Editing a minibinder against a Novosphingobium GP-PDE domain protein

The target was a GP-PDE domain-containing protein from Novosphingobium, possibly just one domain of the full protein. The site in question combined helices and neighbouring loops, with a mix of nonpolar, polar and charged side chains.

Target sequence: MTERADWLRGAVIAHRGLHDMARSGGQWIGHWAENTLSAFTCAIAAGYGIECDVRLAGDGTVVVFHDAVLDRLTHARGPVKDHGMEVLSRLPVGGTRDVIPSLVQMLDLVGGRVPLLIEIKVEKREDPAALCEGVARALADYVGPVAIMSFDHRAPRWFAQNAPDVVRGMVLESRDMSGWRAKWLMPRRFSAAEIEFLAVDIRGLPHDTVARWRETWPIATWTVRRAIQREVALEHADALIAEGDGLA

Starting minibinder, 93 residues: DKEKLRKEIEKLIEKLKKEEKKADEKEREIIRALIELLIAVRDNKDKVKKALLKLARAISKNSPDTNPKGYVDEVLDLMVDNGPLFRKFLFKN

Co-folded model of the target and the binder:
């Protein structure tokens, strides 16, 4: 099980692709927007792995987009789930010419060339099954180092039950590393989902609990943005999910 | 080593120029972007970032239905194989 995620060890992974987008005075600045085909192309060209975020569009297409709503990254407003690809594929991201891609488009581009982490974004009251099924279907013919992960334990659990050939992990916040959550809740969830790696918050590292988990699983850490954080990540994790100075 | 990479780039450019003449409109846009990228890499110019952006957008505009005879794959494979070199161009541009 943990052997299927060994490709994570030593990986440097571009968080949402290799992008330089920033907000200044209410305006987007930069050339490459997060979670776009341009950002993924640039990550591939630089030899980085890729982390991306996926959601279910209104027409059942799996799209690559971080937020539940369009407001931050596009000129449109409202839930991603209210629109199909005929609308979403025309929306410029971050003021660039790049539009919201489908997962299939992203997989075709990556083509197994670099490690790929797919974060499954599910809202609290939402059933993950349709999105997980769409992701599993897209991955059925994909060849290359790839895994799914989620903050929502229901997603990797679905994969353990329904698509066990897909490598799966959980994404953890700092609060998940301490107290009753670390002691009782997380181990139950890890077992139920048959987790193969963990992606933990850099702000919680170093941590004794994570060091113990690391004896069993490769540990990726997010989001490594500063040189100081990179130093911590190189010592206390097996893979970096990084932006900016965290990549260099 | 650099001479080997330069020879591979020149071979790819020549192959792509031949394919450009045969290509339809969608294919031609991607092929031209690939050629522009390879020339930028060969000549070690500050244009690598701009050329990569053109290629990425051409792929996005025409994907998933267009991959002119796997040349996108060949060029991306070449770049991955030489990743450390290309990182300098991407971060400096």

All structures and changes in binding were computed, and none was checked by experiment. Each variant was made from, and compared with, the best design so far, which I call the reference. Edits always refer to binder residues.

1. A56L enlarged an alanine in binder helix 3. The starting design could not be placed reliably on the target, so the alanine had no known partners. The variant was predicted to bind less strongly than the reference. Its placement was also uncertain, leaving no contacts to explain the drop.

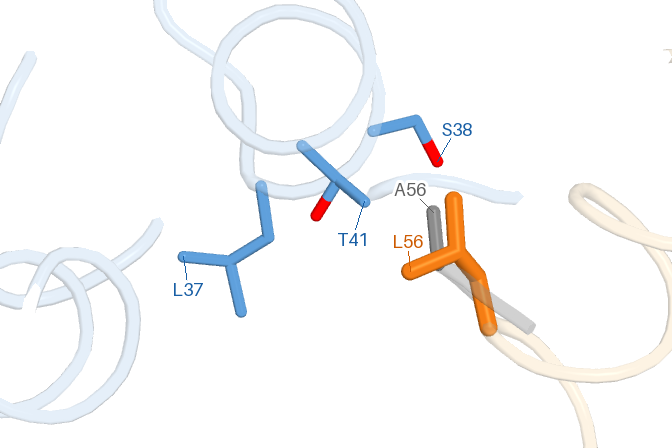
A56L near target L37, S38 and T41, with the old side chain gray, the new one orange and target residues blue. Only one of the repeated predictions is pictured each time, with dashes for its possible hydrogen bonds; the description keeps to bonds found in a majority of the models.

2. R57V and L76V put valines in helices 3 and 4, replacing residues whose contacts were unknown. The pair left modelled affinity lower. No dependable pose emerged. Valine's branched side chain suits helices poorly, which may have mattered, but neither edit could be blamed alone.

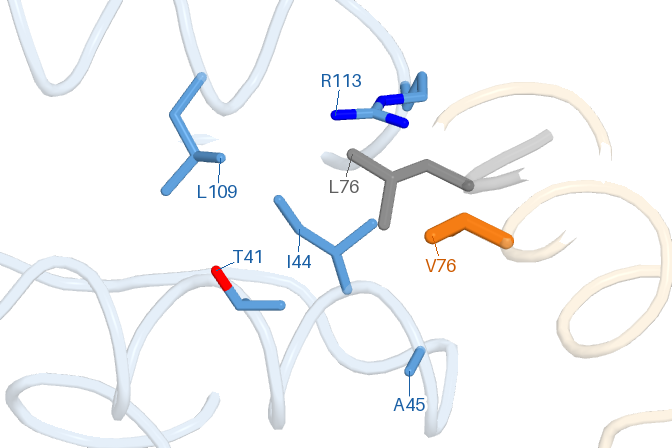
L76V with target T41, I44, A45, L109 and R113.

3. R87E reversed the charge of a helix 4 arginine with no assigned partner. With it applied, predicted binding was reduced. The pose stayed unresolved, so the loss could not be traced to any particular charge interaction.

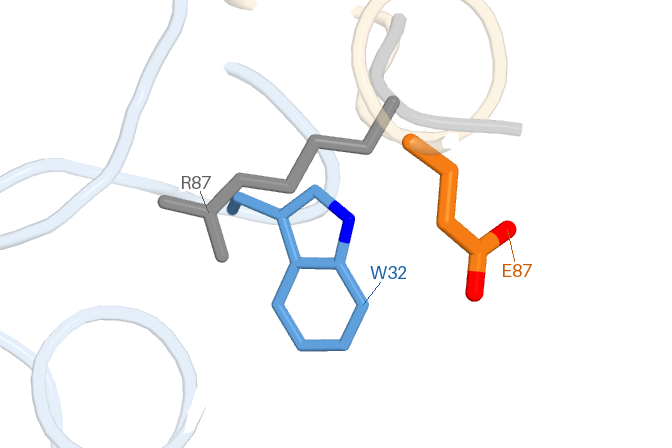
R87E near target W32, with the old binder overlaid on the new pose.

4. M79W swapped a flexible helix 4 methionine, its contacts likewise unknown, for a large, rigid ring system. This variant was computed to bind more weakly than the reference. Bulk may have been the problem, though there was no trustworthy pose to show it.

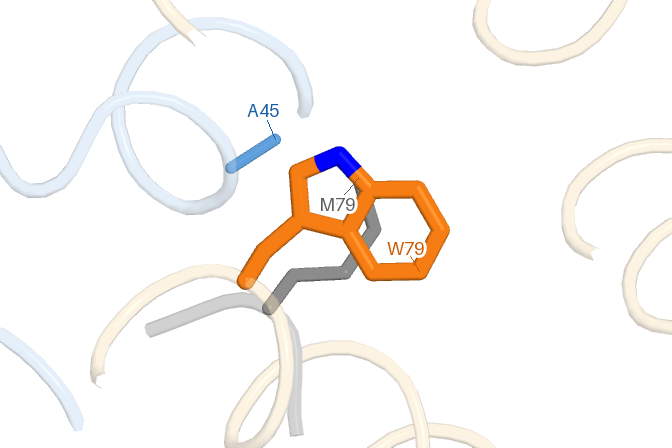
M79W beside target A45.

5. L52Y put an aromatic ring and a hydroxyl in place of a helix 3 leucine with no established contacts. The edit left expected affinity lower. The binder still had no settled position, and the cause remained open.

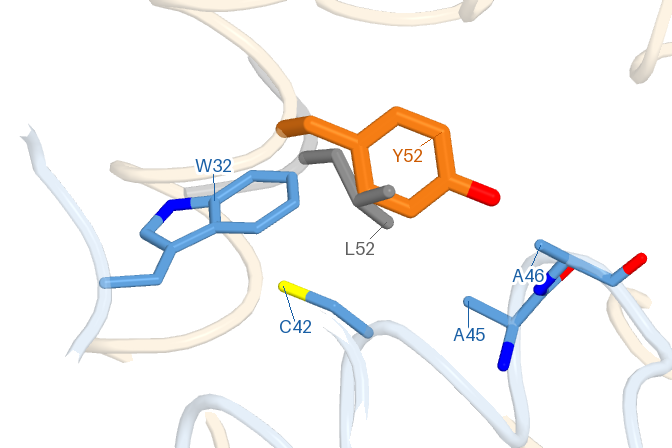
L52Y with target W32, C42, A45 and A46, the old binder superimposed on the new pose.

6. R87H replaced the same unplaced arginine as variant 3, this time with a shorter, mostly neutral residue. Modelled binding was roughly maintained, and the starting design remained the reference. Histidine seemed better tolerated than glutamate, perhaps because it brought no negative charge, but the pose was still uncertain.

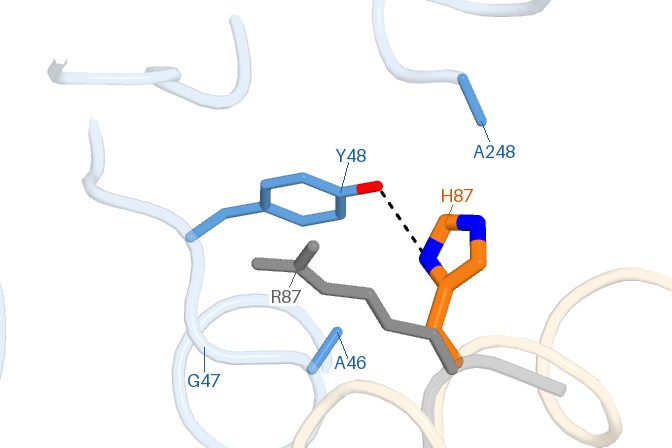
R87H with target A46, G47, Y48 and A248.

7. G83A added a methyl group to a helix 4 glycine with no known contacts. The variant was predicted to bind far more strongly and became the reference. The binder now took a well-defined pose, with A83 resting against target A46. Alanine favors a helix much more than glycine does, so the edit probably steadied helix 4 while supplying a small, close-fitting nonpolar contact.

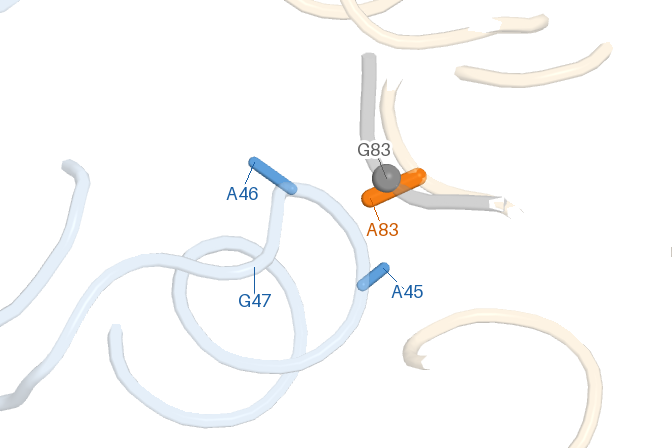
G83A with target A45, A46 and G47.

8. K49P changed a helix 3 lysine that only grazed target W32. It left computed affinity much lower. Yet P49 packed against W32, and binder R57 gained a salt bridge to target D98, so the contacts did not explain the loss. Proline lacks the backbone NH used in helical hydrogen bonds and may have distorted the helix.

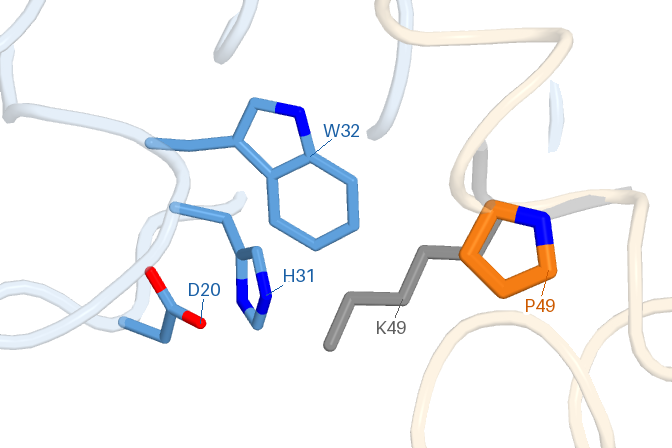
K49P with target D20, H31 and W32.

9. K49W and L53Y put two aromatics in helix 3, where the lysine had brushed target W32 and the leucine had packed against it. With both applied, predicted binding fell sharply. W49 lay against target H31 and W32, while Y53 touched target W32 and D98 and hydrogen-bonded to the backbone of target R97. The added contacts did not account for the result, although two bulky rings might have disturbed the fit along these loops.

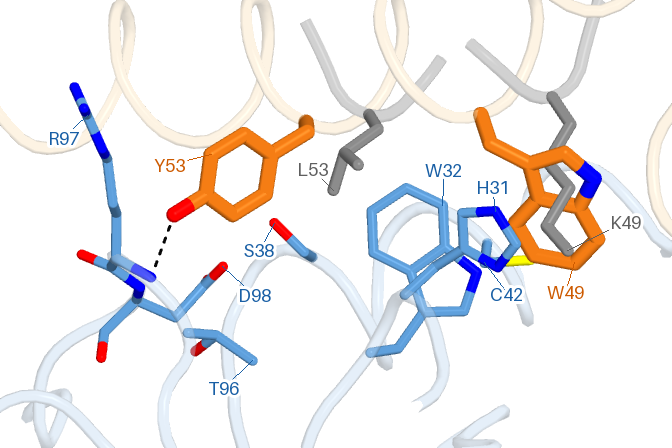
K49W and L53Y with target residues including H31, W32, R97 and D98.

10. A56G removed the helix 3 methyl group that sat against target S38 and T41. The variant was expected to bind about as strongly as the reference and was not kept. G56 only skimmed target L37, S38 and T41, while binder K49 gained a salt bridge to target D20. Either the methyl contributed little or the new bridge offset its loss.

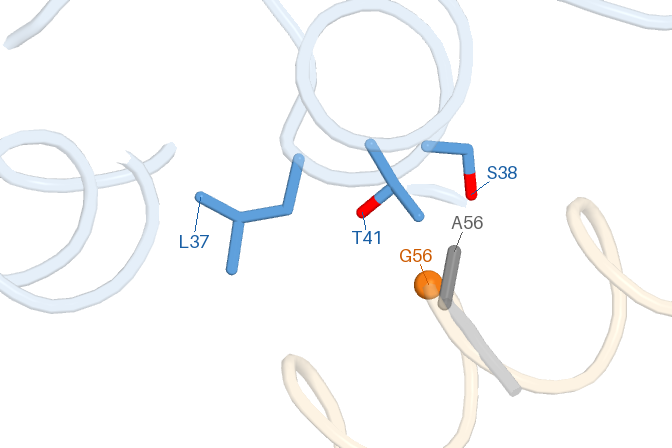
A56G with target L37, S38 and T41.

11. K61R changed a helix 3 lysine with no lasting target contact, and F91L changed a helix 4 phenylalanine lying against target L18 and Y48. Together they left predicted affinity much higher, and both joined G83A in the reference. L91 kept those partners and also reached target L247, whereas R61 sat near the like charge of target R97. Binder R57 gained packing against R97 and a salt bridge to target D98, and target C42 exchanged its contact with binder L52 for one with binder L90. A better fit of leucine in the nonpolar patch was a plausible reason, but neither edit was tested alone.

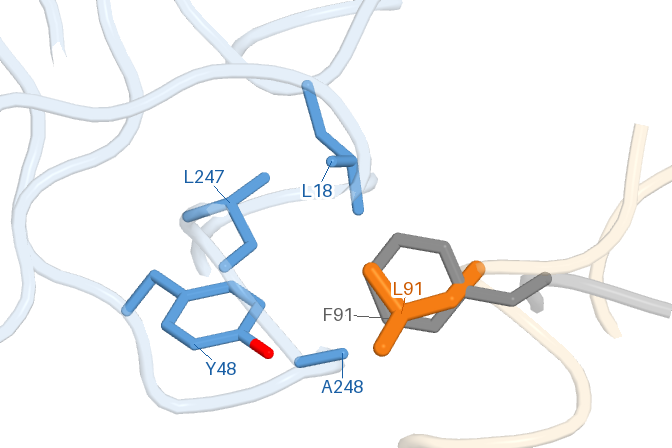
F91L with target L18, Y48, L247 and A248.

12. V80K put a charge in helix 4 where valine had packed against target I44. With it applied, modelled binding was greatly reduced. K80 lay against target R113 instead. Some contacts formed elsewhere, but binder R57 lost its bridge to target D98, and binder D73 and L91 lost packing against target R113 and Y48, respectively. Trading a hydrophobic contact for a positive charge beside an arginine was the likely cost.

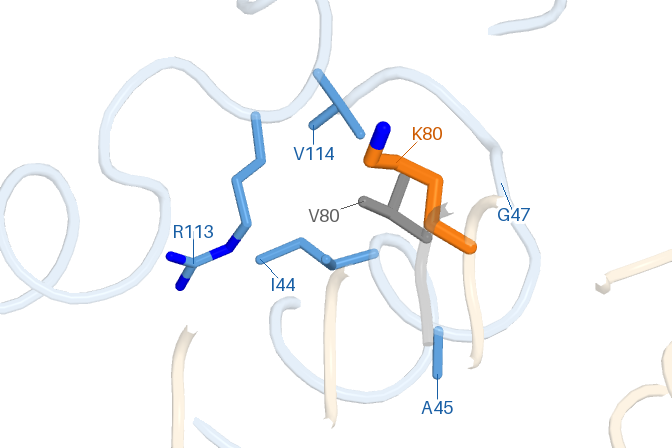
V80K with target I44, A45, G47, R113 and V114.

13. K49P and V80K were combined, replacing a lysine that by now packed against target W32 and C42 and the valine on target I44. The variant was predicted to bind far less strongly than the reference. P49 hardly reached W32, K80 again met target R113, and the bridge from binder R57 to target D98 disappeared. Each edit had fared badly alone, so both probably contributed.

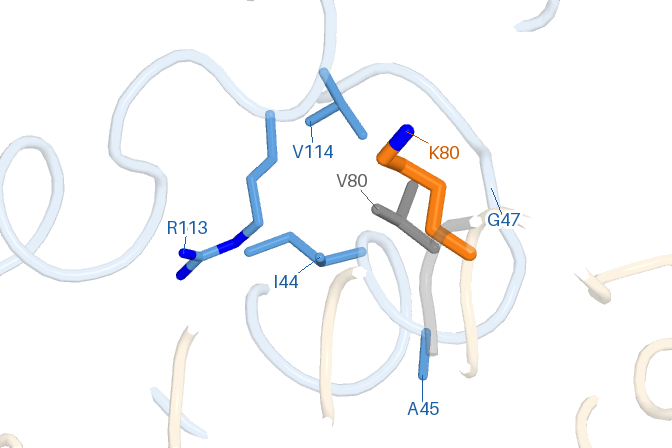
V80K in the double variant, with target residues including I44, A45 and R113.

14. L76Q put a polar amide in place of a helix 4 leucine that rested on target R113. It left computed affinity far lower. Q76 still packed there and hydrogen-bonded to R113 and the backbone of target L109. Binder F86 and L90 gained contacts, but binder L91 lost target L247. The new hydrogen bonds may not have repaid the cost of taking an amide out of water.

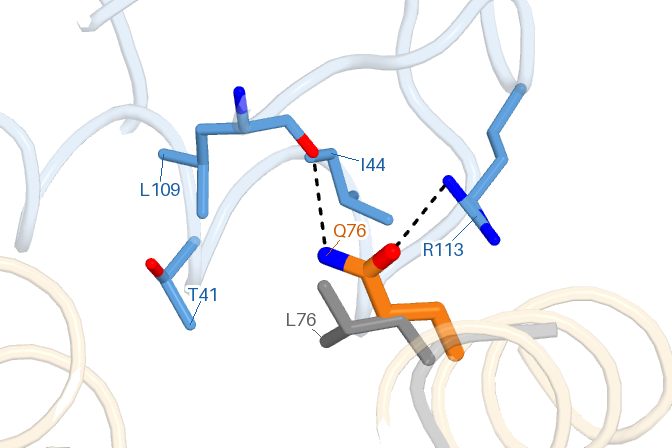
L76Q with target T41, I44, L109 and R113.

15. R57A shortened the helix 3 arginine that lay against target R97 and paired with target D98, while M79L replaced the helix 4 methionine on target A45. With both applied, predicted binding was reduced. L79 kept the A45 contact, but A57 merely grazed target S38, and binder L90 and L91 lost target C42 and L247, respectively. The missing salt bridge was a reasonable suspect, although the two edits were not separated.

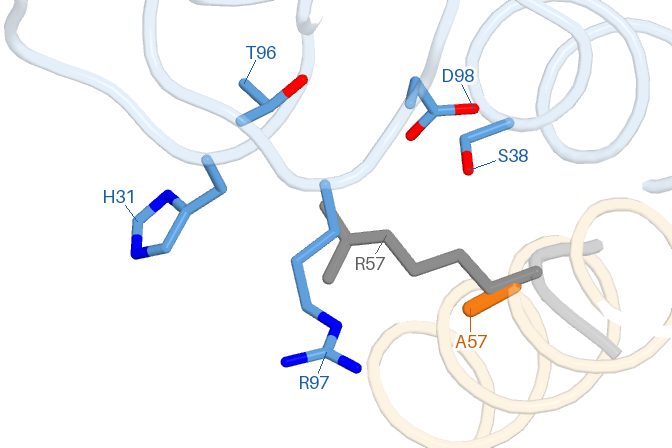
R57A with target H31, S38, T96, R97 and D98.

The best design overall was variant 11, which carried K61R, G83A and F91L and was predicted to bind far more strongly than the start.

Final sequence: DKEKLRKEIEKLIEKLKKEEKKADEKEREIIRALIELLIAVRDNKDKVKKALLKLARAISRNSPDTNPKGYVDEVLDLMVDNAPLFRKFLLKN

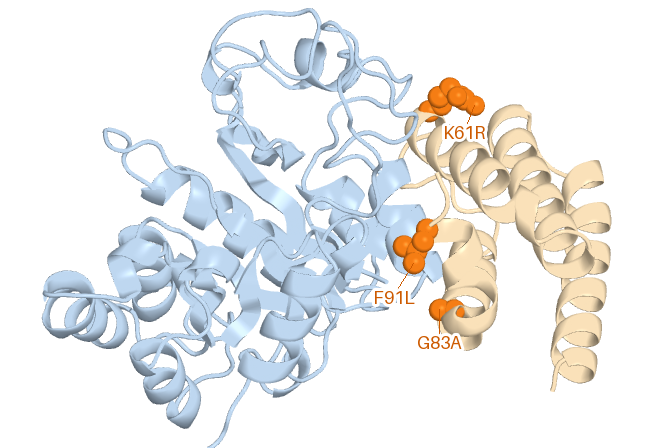
The final complex, with the target pale blue, the binder pale orange and side chains that differ from the start as orange spheres.

For this target, the predictions favored a largely nonpolar face on binder helix 4. That meant alanine rather than glycine at 83 against target A46, with hydrophobic L76, M79 and V80 on target R113, A45 and I44, respectively. Further along, binder L90 covered target C42, A45 and A46, and L91, which arrived together with R61, met target L18, Y48 and L247.

Charged residues complemented that face. Binder D73 and D77 paired with target R113, binder R57 paired with target D98, and binder R87 hydrogen-bonded to the backbone of target A46. On helix 3, the models favored keeping K49 and L53 against target W32 and a small residue at 56, facing target S38 and T41.

The predictions argued most strongly against proline at 49, lysine at 80, glutamine at 76 and paired aromatics at 49 and 53. Several of those edits added contacts, so a busier interface was not in itself a sign of better predicted binding.